Target, a bacterial molybdenum cofactor carrier or one domain of it: MIISGGQSGVDRAALDFALKHRISCGGWCPLGRMAEDGKIPDRYPLKETESEDPSFRTRKNIEDSDGSLIIYSHEMDEGTRYTLQYAKKEMKPVYLIGLKDGINLGEFKLWIEINHIKTLNVAGPRESSDEGIYGFALNVLKELFK

Starting binder: GEELEEELDILEVKLEQKKQIAQFLLKILEERKREGKEGEGEDKEIFEKLKKALEKLKKEVVELKEEIRELKRKIKERQ

Backbone model:
């Protein structure tokens, strides 16, 4: 199962990827289904938190997951850094893929097995913070879920 | 400043990730050795692939430790 916060960029790429490939998906989004590109379409099976503050949905998604895959380019935006910090605080497994890291499918599969990941939280920058990150995230997910 | 510290956090997470996977591979290799699954055919091929992956991970761990050390020096110099 893949979950995300429904924001533009990495979050949206994860949900689009899952829907296209018929992978179970979901997650939490802010109250009002708000994202930088407008209201998150109803086709994305997301639950709303009690708050418009994105940090609430970020915490809930980490808590509901067995671990987090964080996809970024060169730098993380504030929201992505918060995801990393909270996952570390909660002692939840994290797998990082940056633009410069390359994609190591074997390593990722071992990480999934070692940590018994059944529900994967996928996080990363929003599109306005990292133009092109949506496309990069789709590419990463395609390679990781061959 | 804060950018360097965030970069350091990323590198430390990557280091822990690689160490965890290396430790797991080492455990698998030791188990296969005890079961005699390092000899010939498909068992040997699998054993050699895992061994090669472990050696690659060990090298990456060393490189990450060096990168972390250098970044810590840069952070200290800016203080």
């Amino acid at each position: 199962m893949i979950i995300s916060g429904g924001q533009s960029g990495v979050d949206r790429a994860a949900l689009d990827f899952a829907l296209k490939h018929r992978i179970s998906c979901g997650g939490w989004c802010p109250l009002g289904r708000m994202a930088e590109d407008g209201k998150i379409p109803d086709r994305y099976p997301l639950k709303e938190t009690e708050s418009e503050d994105p940090s609430f949905r970020t915490r809930k998604n980490i808590e509901d997951s067995d671990g987090s895959l964080i996809i970024y380019s060169h730098e993380m935006d504030e929201g992505t850094r918060y995801t990393l910090q909270y996952a570390k605080k909660e002692m939840k497994p994290v797998y990082l893929i940056g633009l410069k890291d390359g994609i190591n499918l074997g390593e990722f599969k071992l990480w999934i097995e070692i940590n018994h990941i059944k529900t994967l939280n996928v996080a990363g920058p929003r599109e306005s913070s990292d133009e092109g990150i949506y496309g990069f995230a789709l590419n990463v997910l395609k390679e990781l879920f061959k | 400043g804060e950018e360097l510290e965030e970069e350091l956090d990323i590198l430390e997470v990557k280091l822990e990730q690689k160490k965890q996977i290396a430790q797991f591979l080492l455990k698998i290799l030791e188990e296969r050795k005890r079961e005699g699954k390092e000899g010939e055919g498909e068992d040997k091929e699998i054993f050699e692939k895992l061994k090669k992956a472990l050696e690659k991970l060990k090298k990456e761990v060393v490189e990450l430790k060096e990168e972390i050390r250098e970044l810590k020096r840069k952070i200290k110099e800016r203080q």

The site on the target comprised helical residues including R81, L84, K88, L110 and I114, strand residues Y72 and V94 to L96, and nearby loops including M76. The binder lay against it mainly through the first of its two helices. All structures and binding effects described here were computed, and none was measured. Each variant was built from and compared with the template, the best design up to that point.

## Variant 1

The first variant combined I10L, K14E, K18E and F24M. Binder I10 had rested against target Y72, M76 and L96, and F24 against L110 and I114, while K14 and K18 formed salt bridges with target D101 and E107, respectively. Predicted binding was greatly reduced, and no reliable binding mode emerged. Placing glutamates opposite acidic residues probably caused repulsion, although the hydrophobic edits may also have contributed.

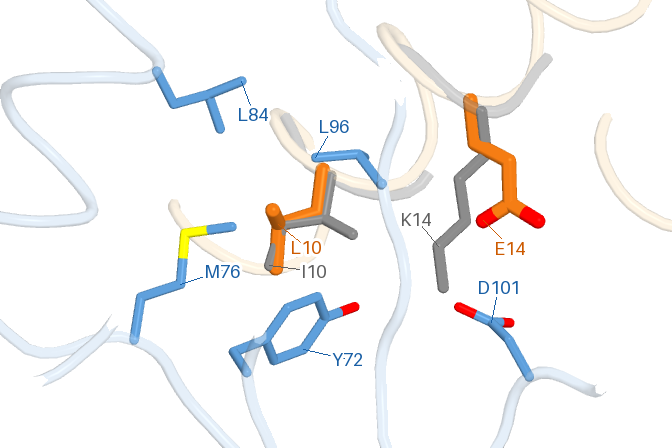
I10L and K14E are shown near target Y72, M76, L96 and D101, with old side chains in gray, new ones in orange and target residues in blue. Dashes in these pictures mark polar contacts in a single prediction; the text counts only contacts that most of the models share.

## Variant 2

K14L replaced a lysine that contacted target Y72, L96 and D101, and Q20S shortened a glutamine that lay against target I114 and hydrogen-bonded to N115. The pair was predicted to be strongly deleterious. Binder L14 kept only the L96 contact, S20 merely grazed I114, and I10 lost L96. Serine was probably too short to replace glutamine, but the edits could not be separated.

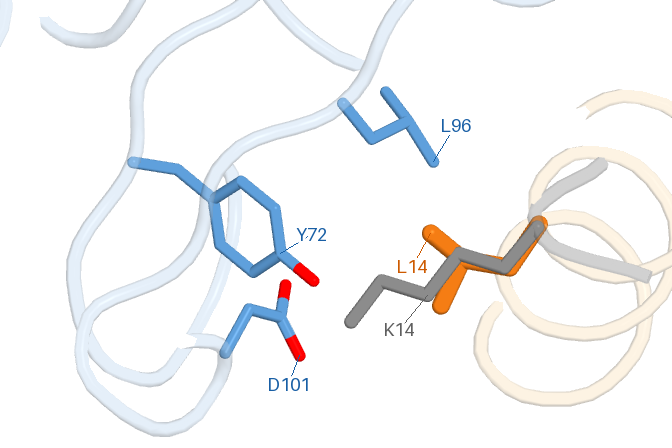
K14L is shown with target Y72, L96 and D101.

## Variant 3

V13T changed a valine that touched target L84, K88, V94 and L96. Alongside it, Q17R replaced a glutamine that lay against target Y95 and hydrogen-bonded to E107 and the L96 backbone. Predicted binding was improved, and this variant became the template. Binder T13 retained only V94 and L96, whereas R17 kept Y95 and the backbone bond, reached W111 and formed a salt bridge with E107. Arginine's length and charge plausibly suited this aromatic and acidic patch, though neither edit was tested alone.

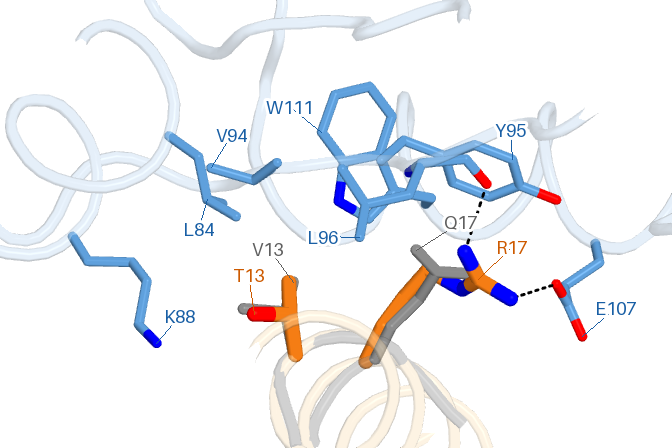
Q17R and V13T appear among target V94, Y95, L96, E107 and W111.

## Variant 4

I10Y and F24M altered the residues facing two hydrophobic patches on the target: Y72, M76 and L96 for the first, L110 and I114 for the second. They were predicted to destabilize the complex severely, and the binder could not be placed with confidence. Tyrosine may have been too bulky, and methionine a poor substitute for a flat ring.

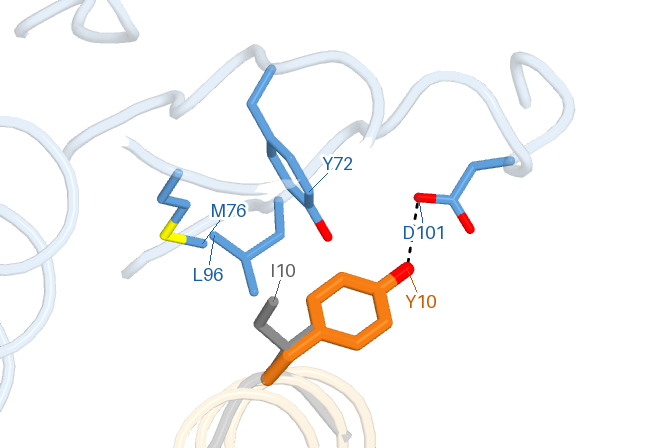
I10Y is drawn beside target Y72, M76 and L96.

## Variant 5

The same two patches were affected by I10M and F24M, which replaced the isoleucine and phenylalanine with flexible side chains. This combination was expected to hurt considerably. Binder M10 preserved the isoleucine's contacts, but M24 held only target I114 and lost L110. Hydrogen bonds to target M76 and Q85 also disappeared, while one to K88 formed. Thinner coverage at position 24 was a plausible cause.

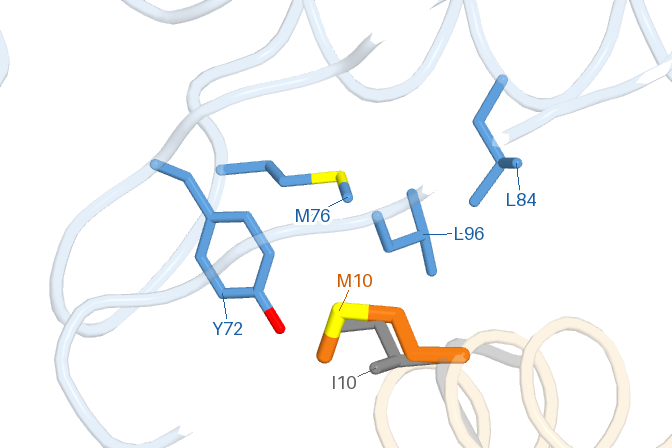
I10M is shown against target Y72, M76, L84 and L96.

## Variant 6

I10G removed the side chain contacting target Y72, M76 and L96, and F24E put an acid in place of the ring on target L110 and I114. Predicted binding fell sharply, with no dependable arrangement of the chains. Both edits withdrew hydrophobic surface, and glycine may also have loosened the helix.

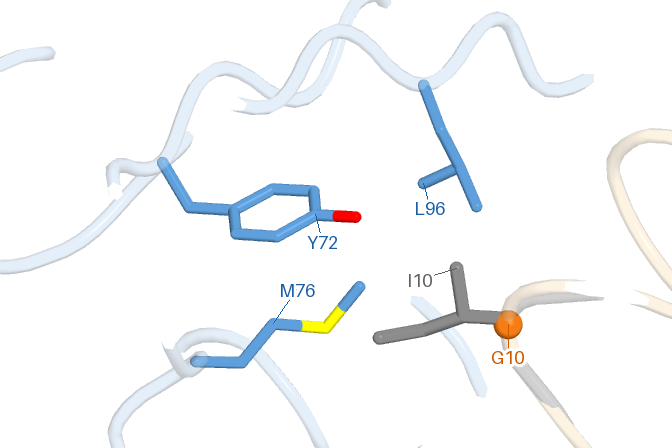
I10G appears with target Y72, M76 and L96.

## Variant 7

E6D, R17K, F24R and E60L were introduced together. In the template, E6 bonded to target R81 and the M76 backbone, R17 spanned Y95, L96, E107 and W111, F24 covered L110 and I114, and E60 sat near the like-charged E107. The set was predicted to be highly deleterious. Binder D6 and K17 kept their salt bridges but lost their bonds to the target backbone, and L60 made no lasting contact. Binder R24 paired with target E113 yet left L110, and I21 lost I114, suggesting that a new charge pair could not repay the lost packing.

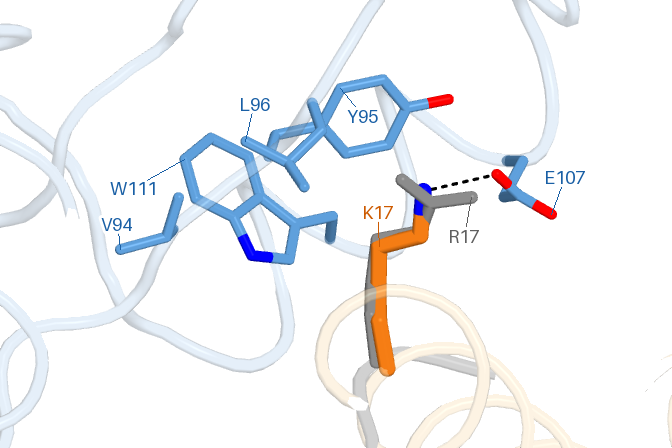
R17K is shown near target Y95, L96, E107 and W111.

## Variant 8

E3Q neutralized a glutamate that brushed target E75, while I10T made the residue facing target Y72, M76 and L96 smaller and polar. Predicted binding was reduced. Binder Q3 hydrogen-bonded to E75 and T10 to target R81, but the isoleucine's hydrophobic contacts were gone, and binder T13 lost V94. The added polar bonds apparently did not compensate.

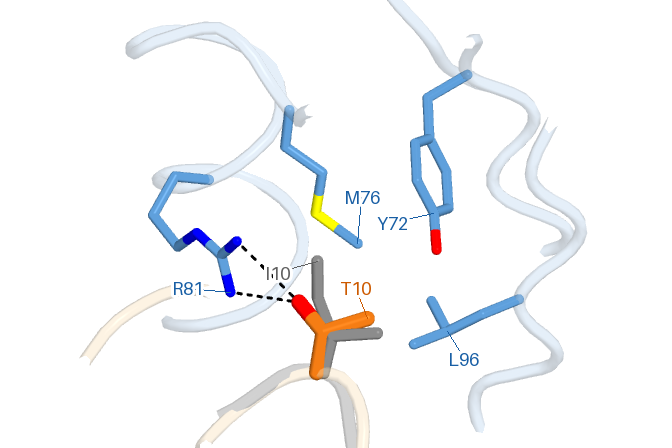
I10T is drawn with target Y72, M76, R81 and L96.

## Variant 9

T13W enlarged the residue against target V94 and L96, and I21R charged the one against E107, L110 and I114. These edits were predicted to destabilize the complex greatly, leaving its geometry uncertain. Tryptophan may not have fitted so close to the strand, and arginine may have suited the largely nonpolar patch poorly.

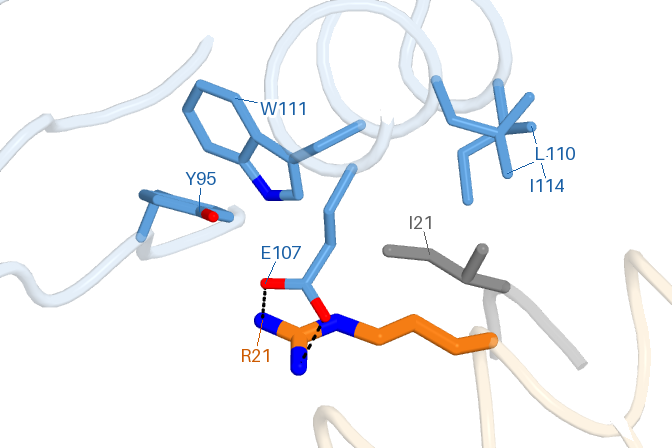
I21R appears among target E107, L110, W111 and I114.

## Variant 10

This variant carried E6R, T13V, Q20H and L25K. Binder E6 had engaged target M76 and R81, T13 had touched V94 and L96, Q20 had contacted I114 and N115, and L25 had rested on L110. A large reduction in binding was predicted. Binder R6 paired with target E75 but lay near the positive R81, and V13 regained L84. Binder H20 lost the N115 bond, K25 scarcely reached L110, and I21 lost L110 and I114. Loosening around those two target residues may have mattered most.

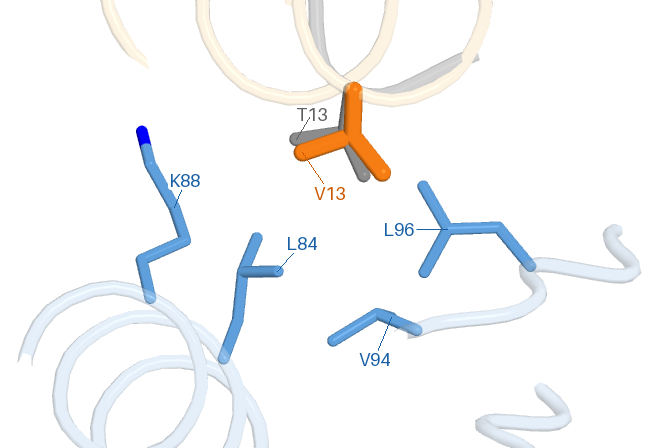
T13V is shown with target L84, K88, V94 and L96.

## Variant 11

E3D and F24L on the first helix were joined by K56D and E60Y on the second. Of the original residues, F24 covered target L110 and I114, E3 and E60 lay near target E75 and E107, and K56 had no persistent partner. The combination was expected to hurt badly, and no convincing complex was obtained. The cause remained unresolved, although this was another large predicted loss involving F24.

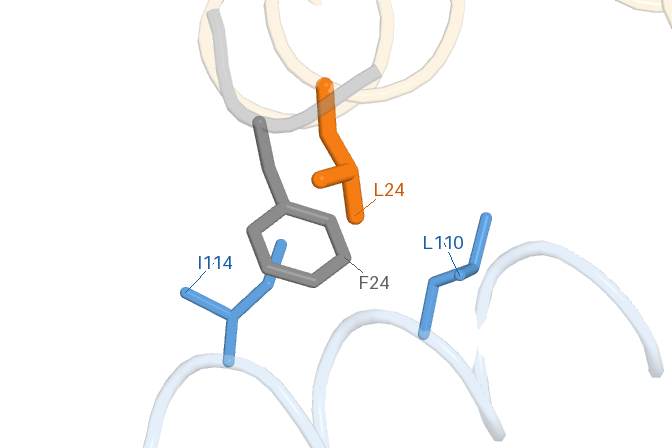
F24L is drawn against target L110 and I114.

## Variant 12

E6Y removed the glutamate bonded to target R81 and the M76 backbone, and R17K replaced the arginine spanning target Y95, L96, E107 and W111. Predicted binding was essentially unchanged, so the template was retained. Binder Y6 leaned against R81, and K17 kept everything except the L96 backbone bond. Unless opposing effects cancelled, the salt bridge at position 6 was dispensable and lysine was tolerable at 17.

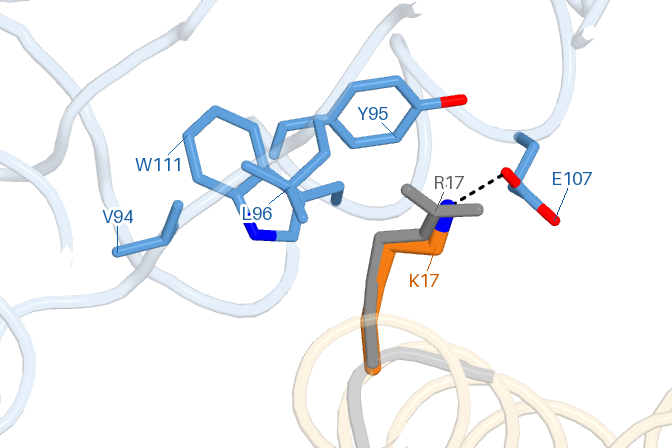
R17K appears beside target Y95, L96, E107 and W111.

## Variant 13

Q20R lengthened the residue contacting target I114 and N115, while K56R changed one with no regular target contact. Together they were predicted to be deleterious. Binder R20 only skimmed I114 and N115, R56 remained unengaged, and R17 lost its bond to the target L96 backbone. Glutamine's size and amide group probably fitted position 20 better.

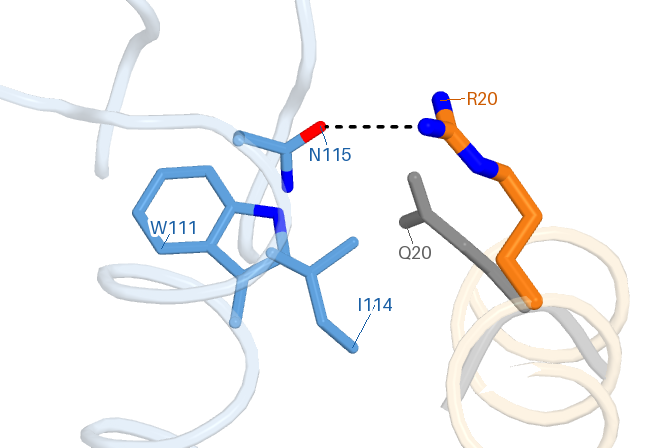
Q20R is shown with target W111, I114 and N115.

## Variant 14

K14N shortened a lysine that lay on target L96 and paired with D101, and A53L enlarged a second-helix alanine with no stable target contact. The edits were predicted to stabilize the complex, and both entered the template. Binder N14 lightly touched L96, and L53 grazed target N104 and L110, while hydrogen bonds to target Q85 and the L96 backbone disappeared. These contacts did not explain the gain, but the D101 salt bridge was apparently not essential.

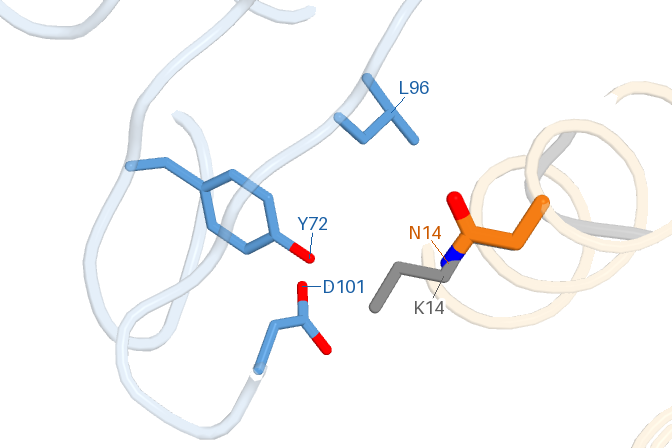
K14N is drawn near target Y72, L96 and D101.

## Variant 15

I21Y and L57Y placed tyrosines where isoleucine had contacted target E107, L110 and I114 and leucine had contacted E107. The pair was predicted to be neutral and was not carried forward. Binder Y21 added target W111 and a hydrogen bond to the E107 backbone, Y57 also bonded to E107, and new salt bridges formed elsewhere. However, binder L25 lost L110. The gains may have been offset by this loss or by the cost of burying polar groups.

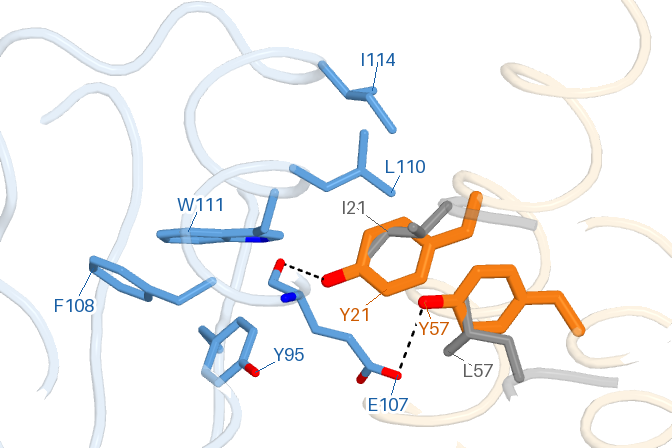
I21Y and L57Y appear with target E107, L110, W111 and I114.

## Variant 16

E3M removed a negative charge near target E75, and R17K again replaced the arginine on target Y95, W111 and E107. Predicted binding was reduced. Binder M3 rested on E75 and K17 kept the arginine's partners, while E6 lost its bond to the target M76 backbone and T13 gained one to K88. Since lysine had appeared tolerable in variant 12, the contacts offered no clear explanation.

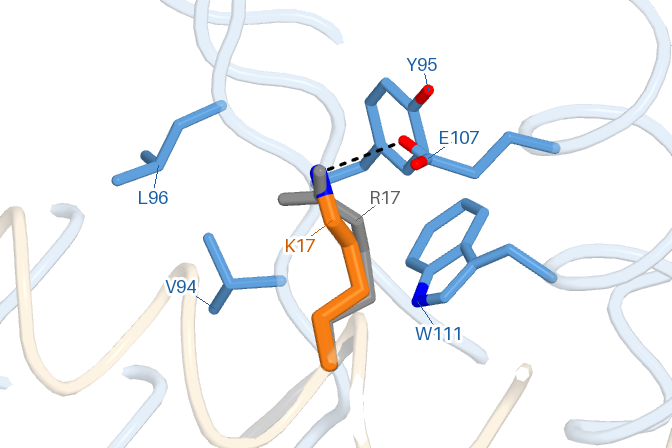
R17K is shown among target Y95, E107 and W111.

## Variant 17

E6R reversed the charge of the residue engaging target M76 and R81, and I10V trimmed the one against Y72, M76 and L96. Little change in binding was predicted, and the template stayed in place. Binder R6 lay against R81 despite their like charges, V10 kept only L96, and D9 regained a hydrogen bond to target Q85. This end of the interface seemed to tolerate a smaller branched hydrophobic residue at 10 and the loss of the acid at 6.

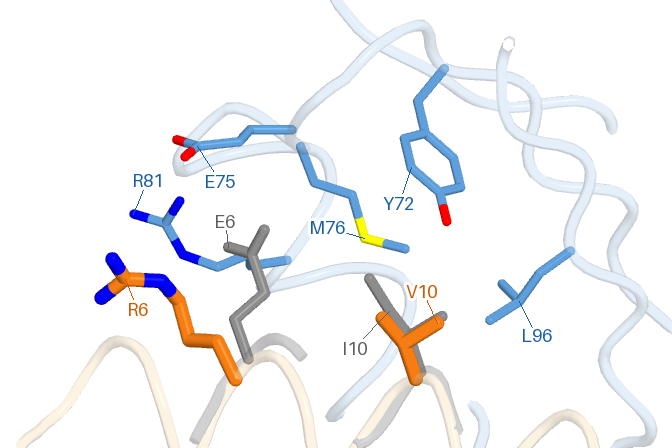
E6R and I10V are drawn with target Y72, M76, R81 and L96.

## Variant 18

G1S, E6I, D9L and R78A were made together. Binder E6 and D9 had formed salt bridges with target R81 and K88, respectively, and E6 had also contacted M76; G1 and R78 had no consistent partners. The set was predicted to be beneficial and became the template. Binder I6 lay against target R81 and Q85, and L9 against L84, Q85 and K88. Binder E16 took over the K88 salt bridge, I10 lost Y72, and S1 and A78 stayed unengaged. Covering L84 and the aliphatic stems of the polar target residues probably helped, although no edit was isolated.

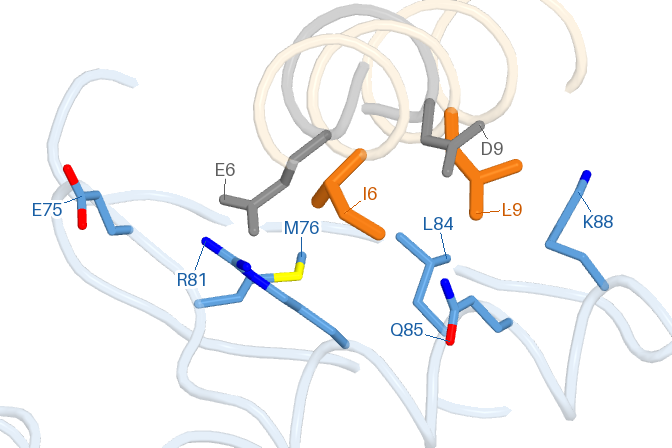
E6I and D9L appear against target R81, L84, Q85 and K88.

## Final design and preferences of the site

Variant 18 was the best design overall: SEELEIELLILETNLERKKQIAQFLLKILEERKREGKEGEGEDKEIFEKLKKLLEKLKKEVVELKEEIRELKRKIKEAQ

It carried G1S, E6I, D9L, V13T, K14N, Q17R, A53L and R78A. Its predicted binding was greatly improved over the starting binder, and its interface was modelled with confidence.

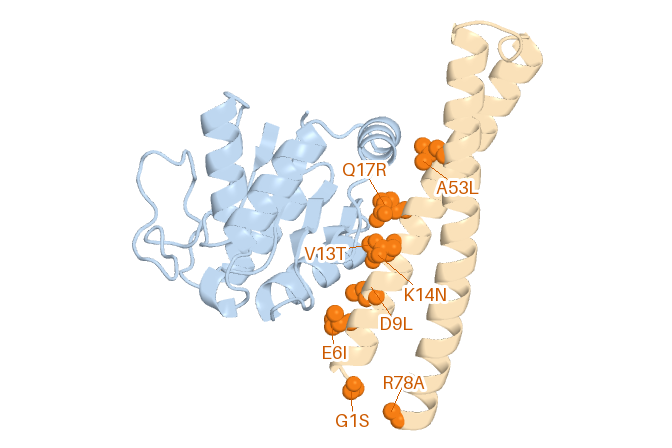
The whole final complex is shown with the target in pale blue, the binder in pale orange and side chains differing from the start as orange spheres.

The predictions favored a largely hydrophobic face on the binder's first helix, supported by a few polar contacts. Because edits always came in groups, each positional preference remains an inference. Aliphatic residues at binder positions 6 and 9 suited target R81, L84, Q85 and K88. Position 10 favored a branched hydrophobic residue, isoleucine or possibly valine, against target L96, and position 13 a compact one such as threonine against V94 and L96.

Further along, position 17 favored a long cation, preferably arginine, lying on target Y95 and W111 and pairing with E107. Binder K18 also paired with E107, and E16 with K88. Binder I21, F24 and L25 covered the target patch around L110 and I114, with Q20 bonding to N115 at its edge.

The predictions argued most consistently against replacing binder F24 or Q20, since every variant that did so fared worse. They also disfavored variants with glycine, threonine or tyrosine at 10, tryptophan at 13, charges at 21 or 25, or acids at 14 and 18. In general, extra polar bonds did not make up for lost hydrophobic packing in the modelled complexes.